Engineer: The target is a phosphoribosyltransferase domain-containing protein from Betaproteobacteria, possibly just one domain of it.

Its sequence: MRSGTWSSALPGACTLCRRLCHDVFCADCAADLPHLPPQGCPRCALPTLDGGLCGGCIADPPAFDAALAALRYGMAAARLITAAKYAGRWPLWHALATLLAQRLPAAPDVDVIVPVPLHAGRLRERGYNQAGEIANVLARRTRLPVRHDLIGRVRDTGHQSDLSLAERRRNLRGAFAADTAVAGLRIAIVDDVMTSGLTADTVARILKRAGARRVEAWVVARTL

The starting minibinder, 92 residues long: MMEKFEELKEKLENGEISAKEFVETLKEILREMIKEVDDEYFDEAEEILEDVEQFEQSFEEEKGNVDEEDVVEIFKIKLQFLIEILEEQEKQ

Folding the sequences together gives this model.
Amino acid sequence: MRSGTWSSALPGACTLCRRLCHDVFCADCAADLPHLPPQGCPRCALPTLDGGLCGGCIADPPAFDAALAALRYGMAAARLITAAKYAGRWPLWHALATLLAQRLPAAPDVDVIVPVPLHAGRLRERGYNQAGEIANVLARRTRLPVRHDLIGRVRDTGHQSDLSLAERRRNLRGAFAADTAVAGLRIAIVDDVMTSGLTADTVARILKRAGARRVEAWVVARTL
Amino acid sequence: MMEKFEELKEKLENGEISAKEFVETLKEILREMIKEVDDEYFDEAEEILEDVEQFEQSFEEEKGNVDEEDVVEIFKIKLQFLIEILEEQEKQ
């Protein structure tokens, strides 16, 4: 007779407070997170009074067809994202992306997950390709492929050290280019933060011009 | 540069400057530092400035609920990261 059953899993530690728990955030820390309401504008994820389209999407609809966001971007989200991006708290991306994954429908209306291309260069292993790390968590949850090669940034190759800061910043916000393989695909683009939605709209427009059938934006945090 | 950060942190803690003044001053410091960043690292450094601008936009929505410790930590991390970029490019 066996004397007992061993669990192979031990509880971990809460990502925020380090208290023992079985989830990425303990119940208390999870409750304190700045969650967006479960419903808002179906197009851009902005909270709305009635859960319908926001005024901005009615007046000037973006090229992306839908958006999902987990958190309101404010003090608490900014602290978490700053730590994940710049302070070597790389495992926070897994925790943040898990929050986003929990908001996904059981069968998302997309074929492929495409992280928004990161800025060029690699300083250290921390923070590189945060959209890619978010995408990997979402891909495991949804069983969807991740493609890094379907959209890229088009850079001006001119020497930027001769330019003012404002000029260098404008050049960095340059065009994107889509691979023709996007034709007919339903695509989820992934990023860490959506503000005005301009980046997501620009990427979605380019993907749709290349023949993408549907574009959704999936982000960890959204400004109001 | 961390010396100037610690001076500003002390002024904030002592009430000599507001959290808004702290953020504005540090944003200008970061902006000046980013001017010295080589092309190879500029994309990463510029992301810091974009993140600060996103933070500023949300700052007014947090009226009455701003935690100064959080603001200090957010900017300390960003400043340390930019210092590391500048140190790395000098090794090149």
């Amino acid at each position: 007779m066996r004397s007992g059953t061993w669990s192979s899993a031990l509880p971990g530690a809460c990502t925020l407070c380090r208290r023992l728990c079985h989830d990425v955030f303990c119940a208390d820390c999870a409750a304190d997170l700045p969650h967006l309401p479960p419903q808002g504008c179906p197009r851009c994820a902005l909270p709305t009074l009635d859960g319908g389209l926001c005024g901005g999407c009615i007046a000037d609809p973006p090229a992306f067809d839908a958006a999902l966001a987990a958190l309101r971007y404010g003090m608490a989200a900014a602290r978490l994202i700053t730590a994940a991006k710049y302070a070597g708290r790389w495992p926070l991306w897994h925790a943040l992306a898990t929050l986003l994954a929990q908001r996904l429908p059981a069968a998302p209306d997309v074929d492929v997950i495409v992280p928004v291309p990161l800025h060029a260069g690699r300083l250290r292993e921390r923070g590189y390709n945060q959209a890619g790390e978010i995408a990997n968590v979402l891909a495991r949850r949804t069983r969807l492929p991740v493609r890094h090669d379907l959209i890229g940034r088009v850079r001006d190759t001119g020497h930027q050290s001769d330019l003012s800061l404002a000029e260098r910043r404008r050049n960095l916000r340059g065009a994107f280019a889509a691979d023709t393989a996007v034709a007919g695909l339903r695509i989820a683009i992934v990023d860490d933060v959506m503000t005005s939605g301009l980046t997501a709209d620009t990427v979605a427009r380019i993907l749709k011009r290349a023949g993408a059938r549907r574009v959704e934006a999936w982000v960890v945090a959204r400004t109001l | 540069m961390m010396e100037k950060f610690e001076e500003l942190k002390e002024k904030l803690e002592n009430g000599e400057i507001s959290a808004k003044e702290f953020v504005e001053t540090l944003k200008e410091i970061l902006r000046e530092m980013i001017k010295e960043v080589d092309d190879e690292y500029f994309d990463e450094a510029e992301e810091i400035l974009e993140d600060v601008e996103q933070f500023e936009q949300s700052f007014e929505e947090e009226k009455g609920n701003v935690d100064e410790e959080d603001v200090v930590e957010i900017f300390k991390i960003k400043l340390q990261f930019l210092i590391e970029i500048l140190e790395e490019q000098e090794k090149q």

What is the site like?

Analyst: It spans helices and loops rich in arginine, with nonpolar patches around target Met75, Tyr86, Leu123 and Leu172. The binder faces it mainly with helices 3 and 4. All structures and binding effects here are computed, not measured. Each candidate is compared with the reference, the best design so far.

Engineer: What do binder substitutions Tyr41→Val, Asp43→Gln and Glu62→Tyr, all in helix 3, do?

Analyst: The modelled interaction gets much weaker, and no reliable pose emerges. Asp43 and Glu62 form salt bridges with target Arg155 and Arg72 in the reference, so removing both charges is a plausible cause. The starting design stays.

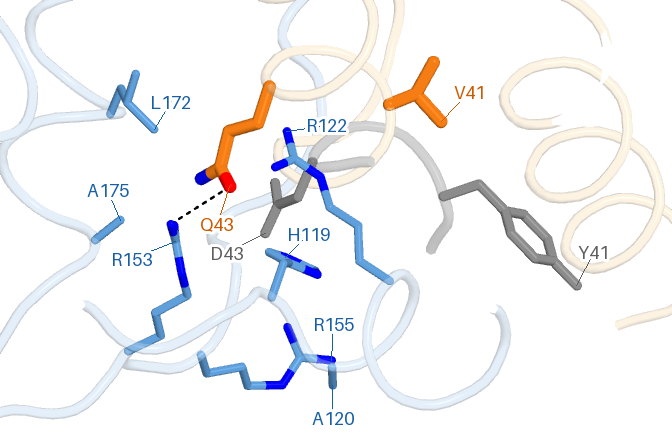
Asp43→Gln and Tyr41→Val near target His119, Arg122 and Arg155, with old side chains gray, new ones orange and target residues blue. Only one of the repeated predictions is pictured each time, with dashes for its possible hydrogen bonds; the discussion ignores those that don't recur across predictions.

Engineer: And Phe42→Asn and Glu47→Tyr in helix 3, with Val71→Ala in helix 4?

Analyst: That candidate is far less likely to bind, by the model, which cannot place it with confidence. In the reference, Phe42 lies against target Leu165 and Leu172, Glu47 pairs with target Lys85, and Val71 touches target Met75. Losing either nonpolar bulk or charge could be responsible.

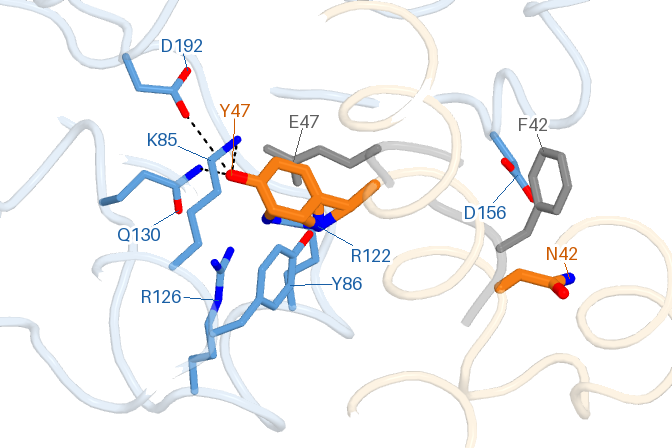
Glu47→Tyr and Phe42→Asn, with target Lys85, Tyr86 and Gln130.

Engineer: What about Ile34→Phe in helix 2 and Phe81→Val in helix 4?

Analyst: The calculation strongly disfavors them. Phe34 settles against target Leu165, but the shorter Val81 reaches only target Tyr86, where the ring also reaches Leu123. Hydrogen bonds from binder Val37 to target Arg168 and binder Glu44 to target Leu123 vanish too, suggesting a wider disturbance.

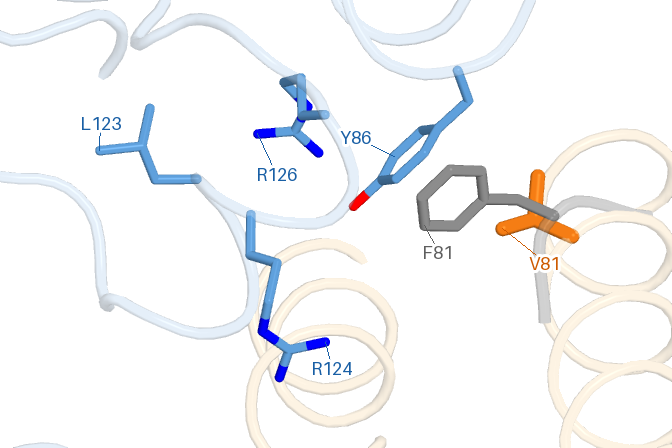
Phe81→Val beside target Tyr86 and Leu123.

Engineer: What about Asp43→Glu and Glu44→Asp in helix 3?

Analyst: The modelled interaction gets stronger, and this becomes the reference. The longer Glu43 keeps the bridge to target Arg155 and hydrogen-bonds to the target backbone at Gly121 as well as Ala120. The shorter Asp44 bonds to that backbone at Arg122 as well as Leu123. Charge is unchanged, so the benefit probably comes from better placement of the acids.

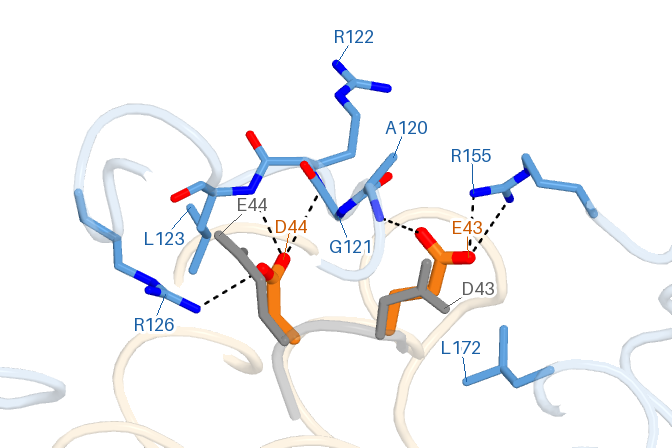
Asp43→Glu and Glu44→Asp, with target Ala120, Gly121, Arg122, Leu123 and Arg155.

Engineer: From there, how do Glu43→Trp and Glu46→Gln fare in the same helix?

Analyst: The predicted effect is strongly negative, with no dependable pose. Neither new side chain can replace the salt bridges from Glu43 to target Arg155 and Glu46 to target Arg169. Tryptophan also lacks the oxygens that accept hydrogen bonds from the target backbone.

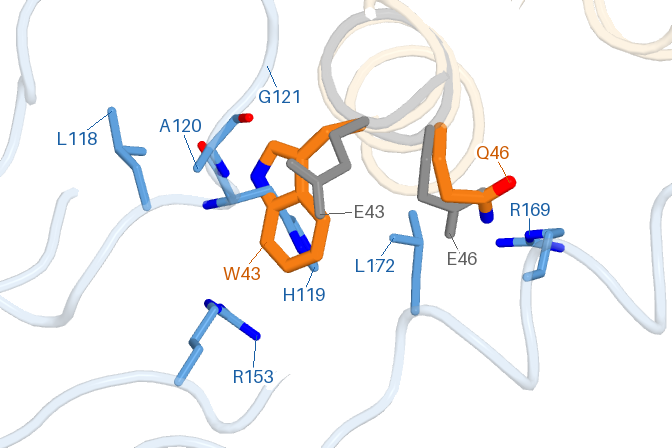
Glu43→Trp and Glu46→Gln laid onto the earlier design's pose, near target Ala120, Gly121 and Arg169.

Engineer: And Arg31→Ala, Phe42→Asp and Glu73→Ser, in helices 2, 3 and 4?

Analyst: They are expected to hurt. Ser73 still touches target Arg79, but Ala31 loses target Leu165, and Asp42 gives up the ring's seat among target Leu165, Arg168, Arg169 and Leu172. Despite the arginines, that spot seems to prefer a nonpolar group, consistent with the asparagine candidate.

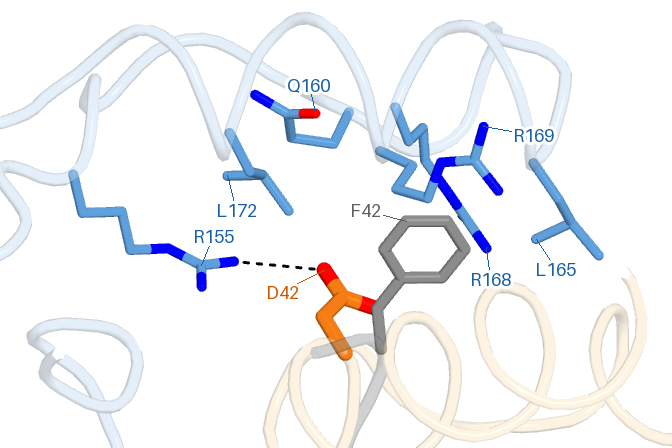
Phe42→Asp near target Leu165, Arg168, Arg169 and Leu172.

Engineer: What of Glu61→Gln and Glu62→Asp, late in helix 3?

Analyst: Predicted binding is about the same, so the reference stays. Gln61 gains a hydrogen bond to the backbone of target Leu224. Asp62 loses touch with target Met75 but still pairs with target Arg72, so either acid appears able to serve.

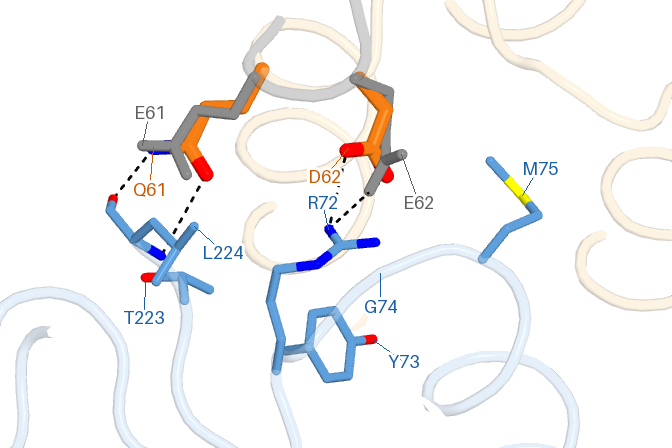
Glu61→Gln and Glu62→Asp, with target Arg72, Met75 and Leu224.

Engineer: How about Asp38→Tyr in the loop before helix 3, plus Glu40→Asn and Glu53→Tyr within the helix?

Analyst: The modelled interaction gets weaker. Position 38 only grazes target Arg168 either way. Asn40 loses the salt bridge and backbone hydrogen bond to target Arg122, while Tyr53 rests against target Arg169 without pairing with its charge. The lost charge pairs are the likely cost.

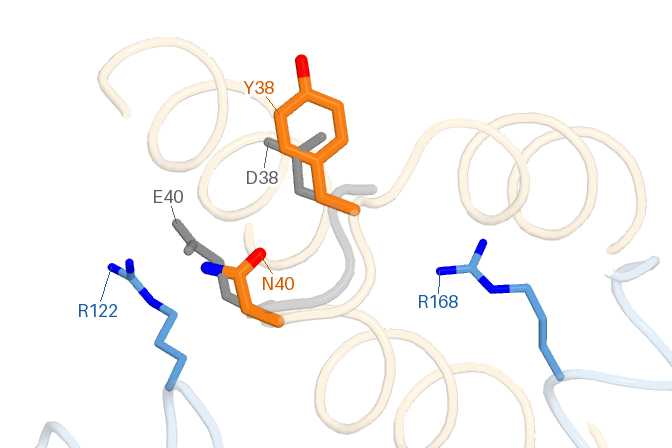
Glu40→Asn and Asp38→Tyr near target Arg122 and Arg168.

Engineer: And Glu50→Asp, Phe55→His and Glu61→Leu, along helix 3?

Analyst: These are heavily disfavored by the calculation, leaving no trustworthy pose. In the reference, both glutamates merely brush the target, while Phe55 covers target Met75 and Ala78. A polar histidine may suit that patch poorly, though its effect isn't isolated.

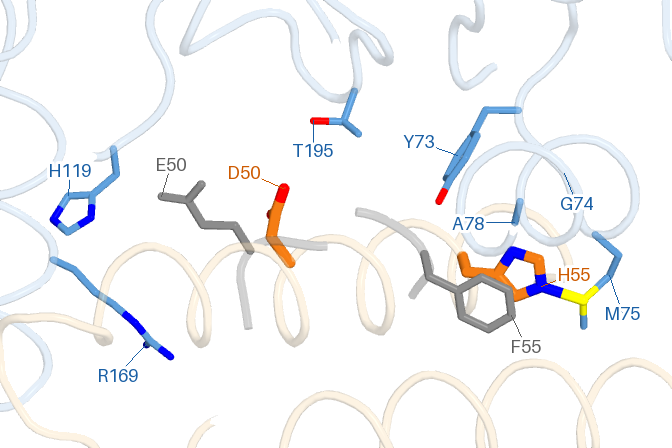
Phe55→His and Glu50→Asp, with target Met75, Ala78, His119 and Arg169.

Engineer: And Tyr41→Phe, Leu49→Gly and Ser58→Ala, along the same helix?

Analyst: The predicted effect is positive, and all three carry forward into the reference. Phe41 keeps its contacts with target Arg122 and Leu123, and Ala58 with target Tyr73, so shedding hydroxyls may suit those surfaces. Gly49 largely withdraws from target Arg169. Binder Phe59 gains target Met75, but other packing is lost, and the contacts don't clearly explain the gain.

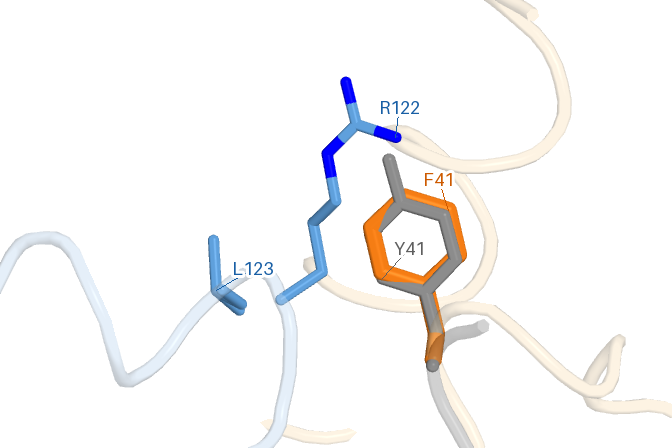
Tyr41→Phe beside target Arg122 and Leu123.

Engineer: What do Asp39→Tyr, Glu47→Leu and Ala58→Val do to that helix?

Analyst: They make binding much less likely, by the model. Tyr39 loses the bridge to target Arg168 and hydrogen bonds to the target backbone at Gln160 and Ser161. Leu47 gives up bridges to target Lys85 and Arg124 and a hydrogen bond to target Gln130. New packing by Leu47 and Val58 apparently cannot compensate.

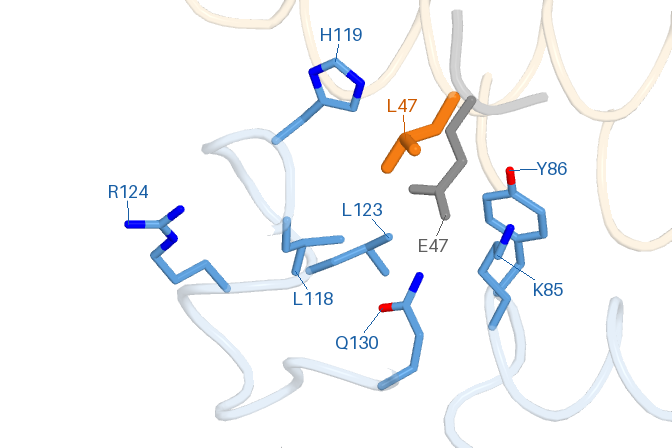
Glu47→Leu among target Lys85, Tyr86, Arg124 and Gln130.

Engineer: How about Glu50→Asp with Phe59→Tyr, also in helix 3?

Analyst: The pair is disfavored by the calculation. In the current reference, Glu50 pairs with target Arg173 and hydrogen-bonds to target His119. Asp50 keeps only the pairing, perhaps for lack of reach. Tyr59 still meets target Met75, while binder Glu43 loses its bond to target Gly121.

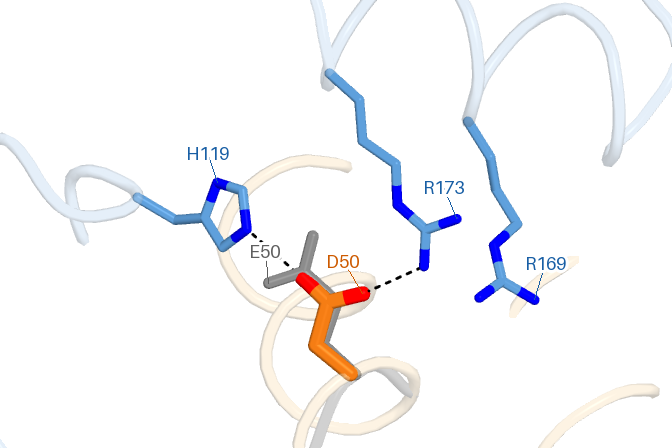
Glu50→Asp near target His119, Arg169 and Arg173.

Engineer: What happens with Glu43→Phe and Asp44→Lys?

Analyst: The modelled interaction weakens. Phe43 finds new packing and Lys44 touches target Glu125, but the bridge to target Arg155 is gone, along with the acids' hydrogen bonds to the target backbone from Ala120 through Arg124. That stretch seems to need hydrogen-bond acceptors, which neither new side chain offers.

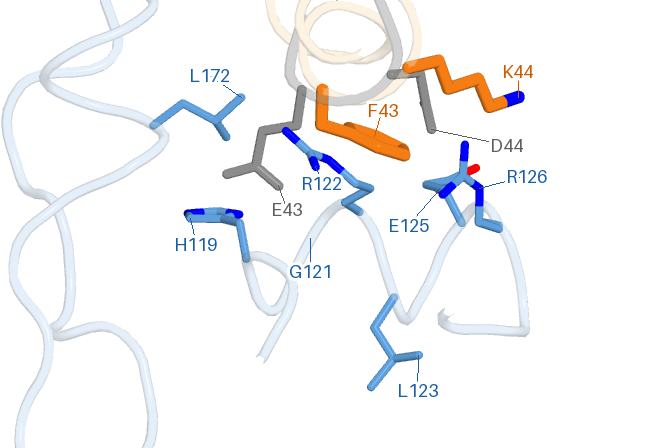
Glu43→Phe and Asp44→Lys, with target Gly121, Arg122, Leu123 and Glu125.

Engineer: And Gln54→Leu in helix 3, with Ile74→Thr and Glu84→Lys in helix 4?

Analyst: The predicted effect is neutral, and the reference stays. Leu54 remains on target Thr195, trading target Val193 for Tyr73 and Thr223. Thr74 meets target Thr82 instead of Ala78 and Arg79, and position 84 has no lasting contact either way. The exchanges may simply balance.

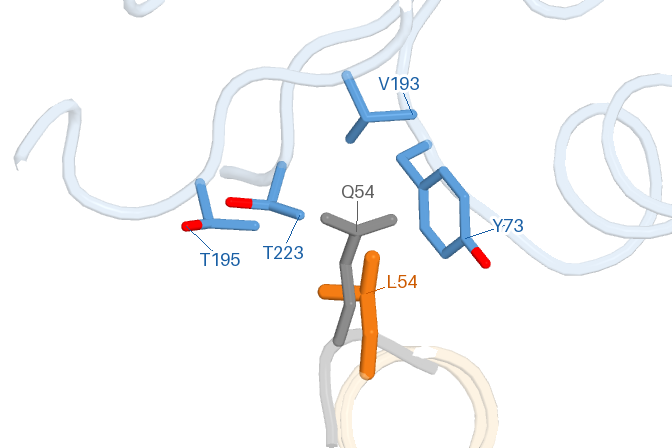
Gln54→Leu among target Tyr73, Val193, Thr195 and Thr223.

Engineer: What if Gln54→Leu comes with Phe55→Val?

Analyst: The modelled interaction hardly changes, so neither is kept. Leu54 again lies against target Tyr73 and Thr195, and Val55 preserves the contact with target Met75. Given the histidine candidate, nonpolar character may matter more at position 55 than a ring does.

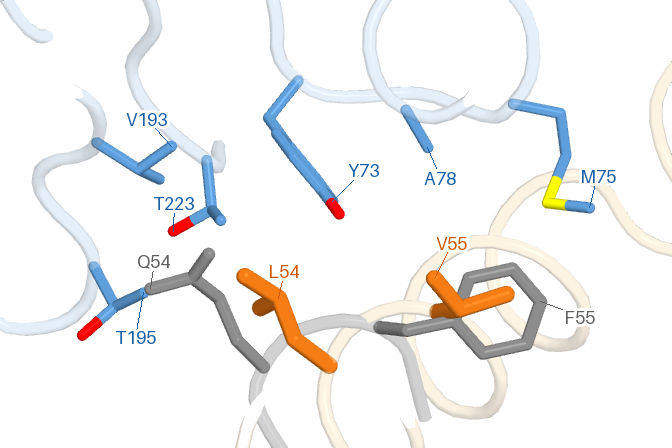
Gln54→Leu and Phe55→Val, with target Tyr73, Met75 and Thr195.

Engineer: How do Leu30→Val in helix 2 and Lys78→Met in helix 4 fare?

Analyst: They leave binding about as likely, by the model, and are not kept. Position 30 makes no persistent target contact. Met78 replaces a hydrogen bond to target Thr82 with packing against it, apparently a tolerable trade.

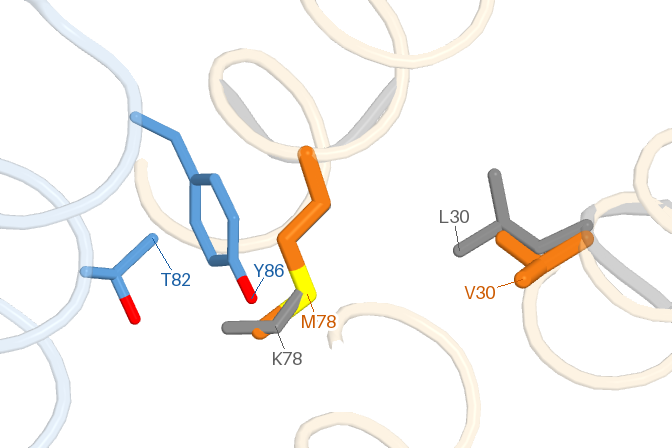
Lys78→Met and Leu30→Val, with target Thr82 and Tyr86.

Engineer: Which design comes out best overall?

Analyst: The one carrying Tyr41→Phe, Asp43→Glu, Glu44→Asp, Leu49→Gly and Ser58→Ala. The calculation favors it over the start, and its interface is predicted with confidence.

Its sequence: MMEKFEELKEKLENGEISAKEFVETLKEILREMIKEVDDEFFEDAEEIGEDVEQFEQAFEEEKGNVDEEDVVEIFKIKLQFLIEILEEQEKQ

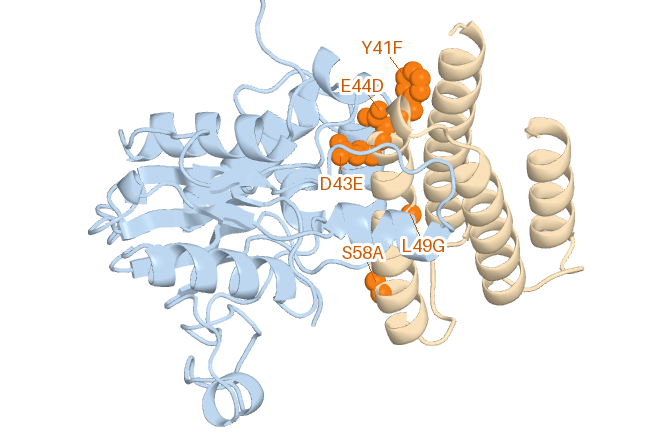
The whole final complex, with the target pale blue, the binder pale orange and side chains that differ from the start as orange spheres.

Engineer: So what does this target want from a binder?

Analyst: The predictions favor an acidic helix 3 whose side chains have suitable reach. Binder Glu43 and Asp44 bond to the target backbone from Ala120 through Arg124, with Glu43 also meeting target Arg155. Binder Asp39 pairs with target Arg168, binder Glu40 with target Arg122, and binder Glu47 with target Lys85 and Arg124. Binder Glu46, Glu50 and Glu53 together cover target Arg169 and Arg173.

They also favor nonpolar support: binder Phe41 against target Leu123, binder Phe42 against target Leu165 and Leu172, binder Phe55 and Phe59 on target Met75, and binder Phe81 on target Tyr86. There appears to be room in the binder for leucine at 54, valine at 55, aspartate at 62 and methionine at 78.

The predictions disfavor candidates that remove the central acids, shorten Glu50, make positions 42 or 55 polar, or shrink Phe81. Because the substitutions come in groups, each single-position preference is an inference. Overall, the calculation favors keeping the charge pairs and nonpolar anchors while adjusting how the side chains fit.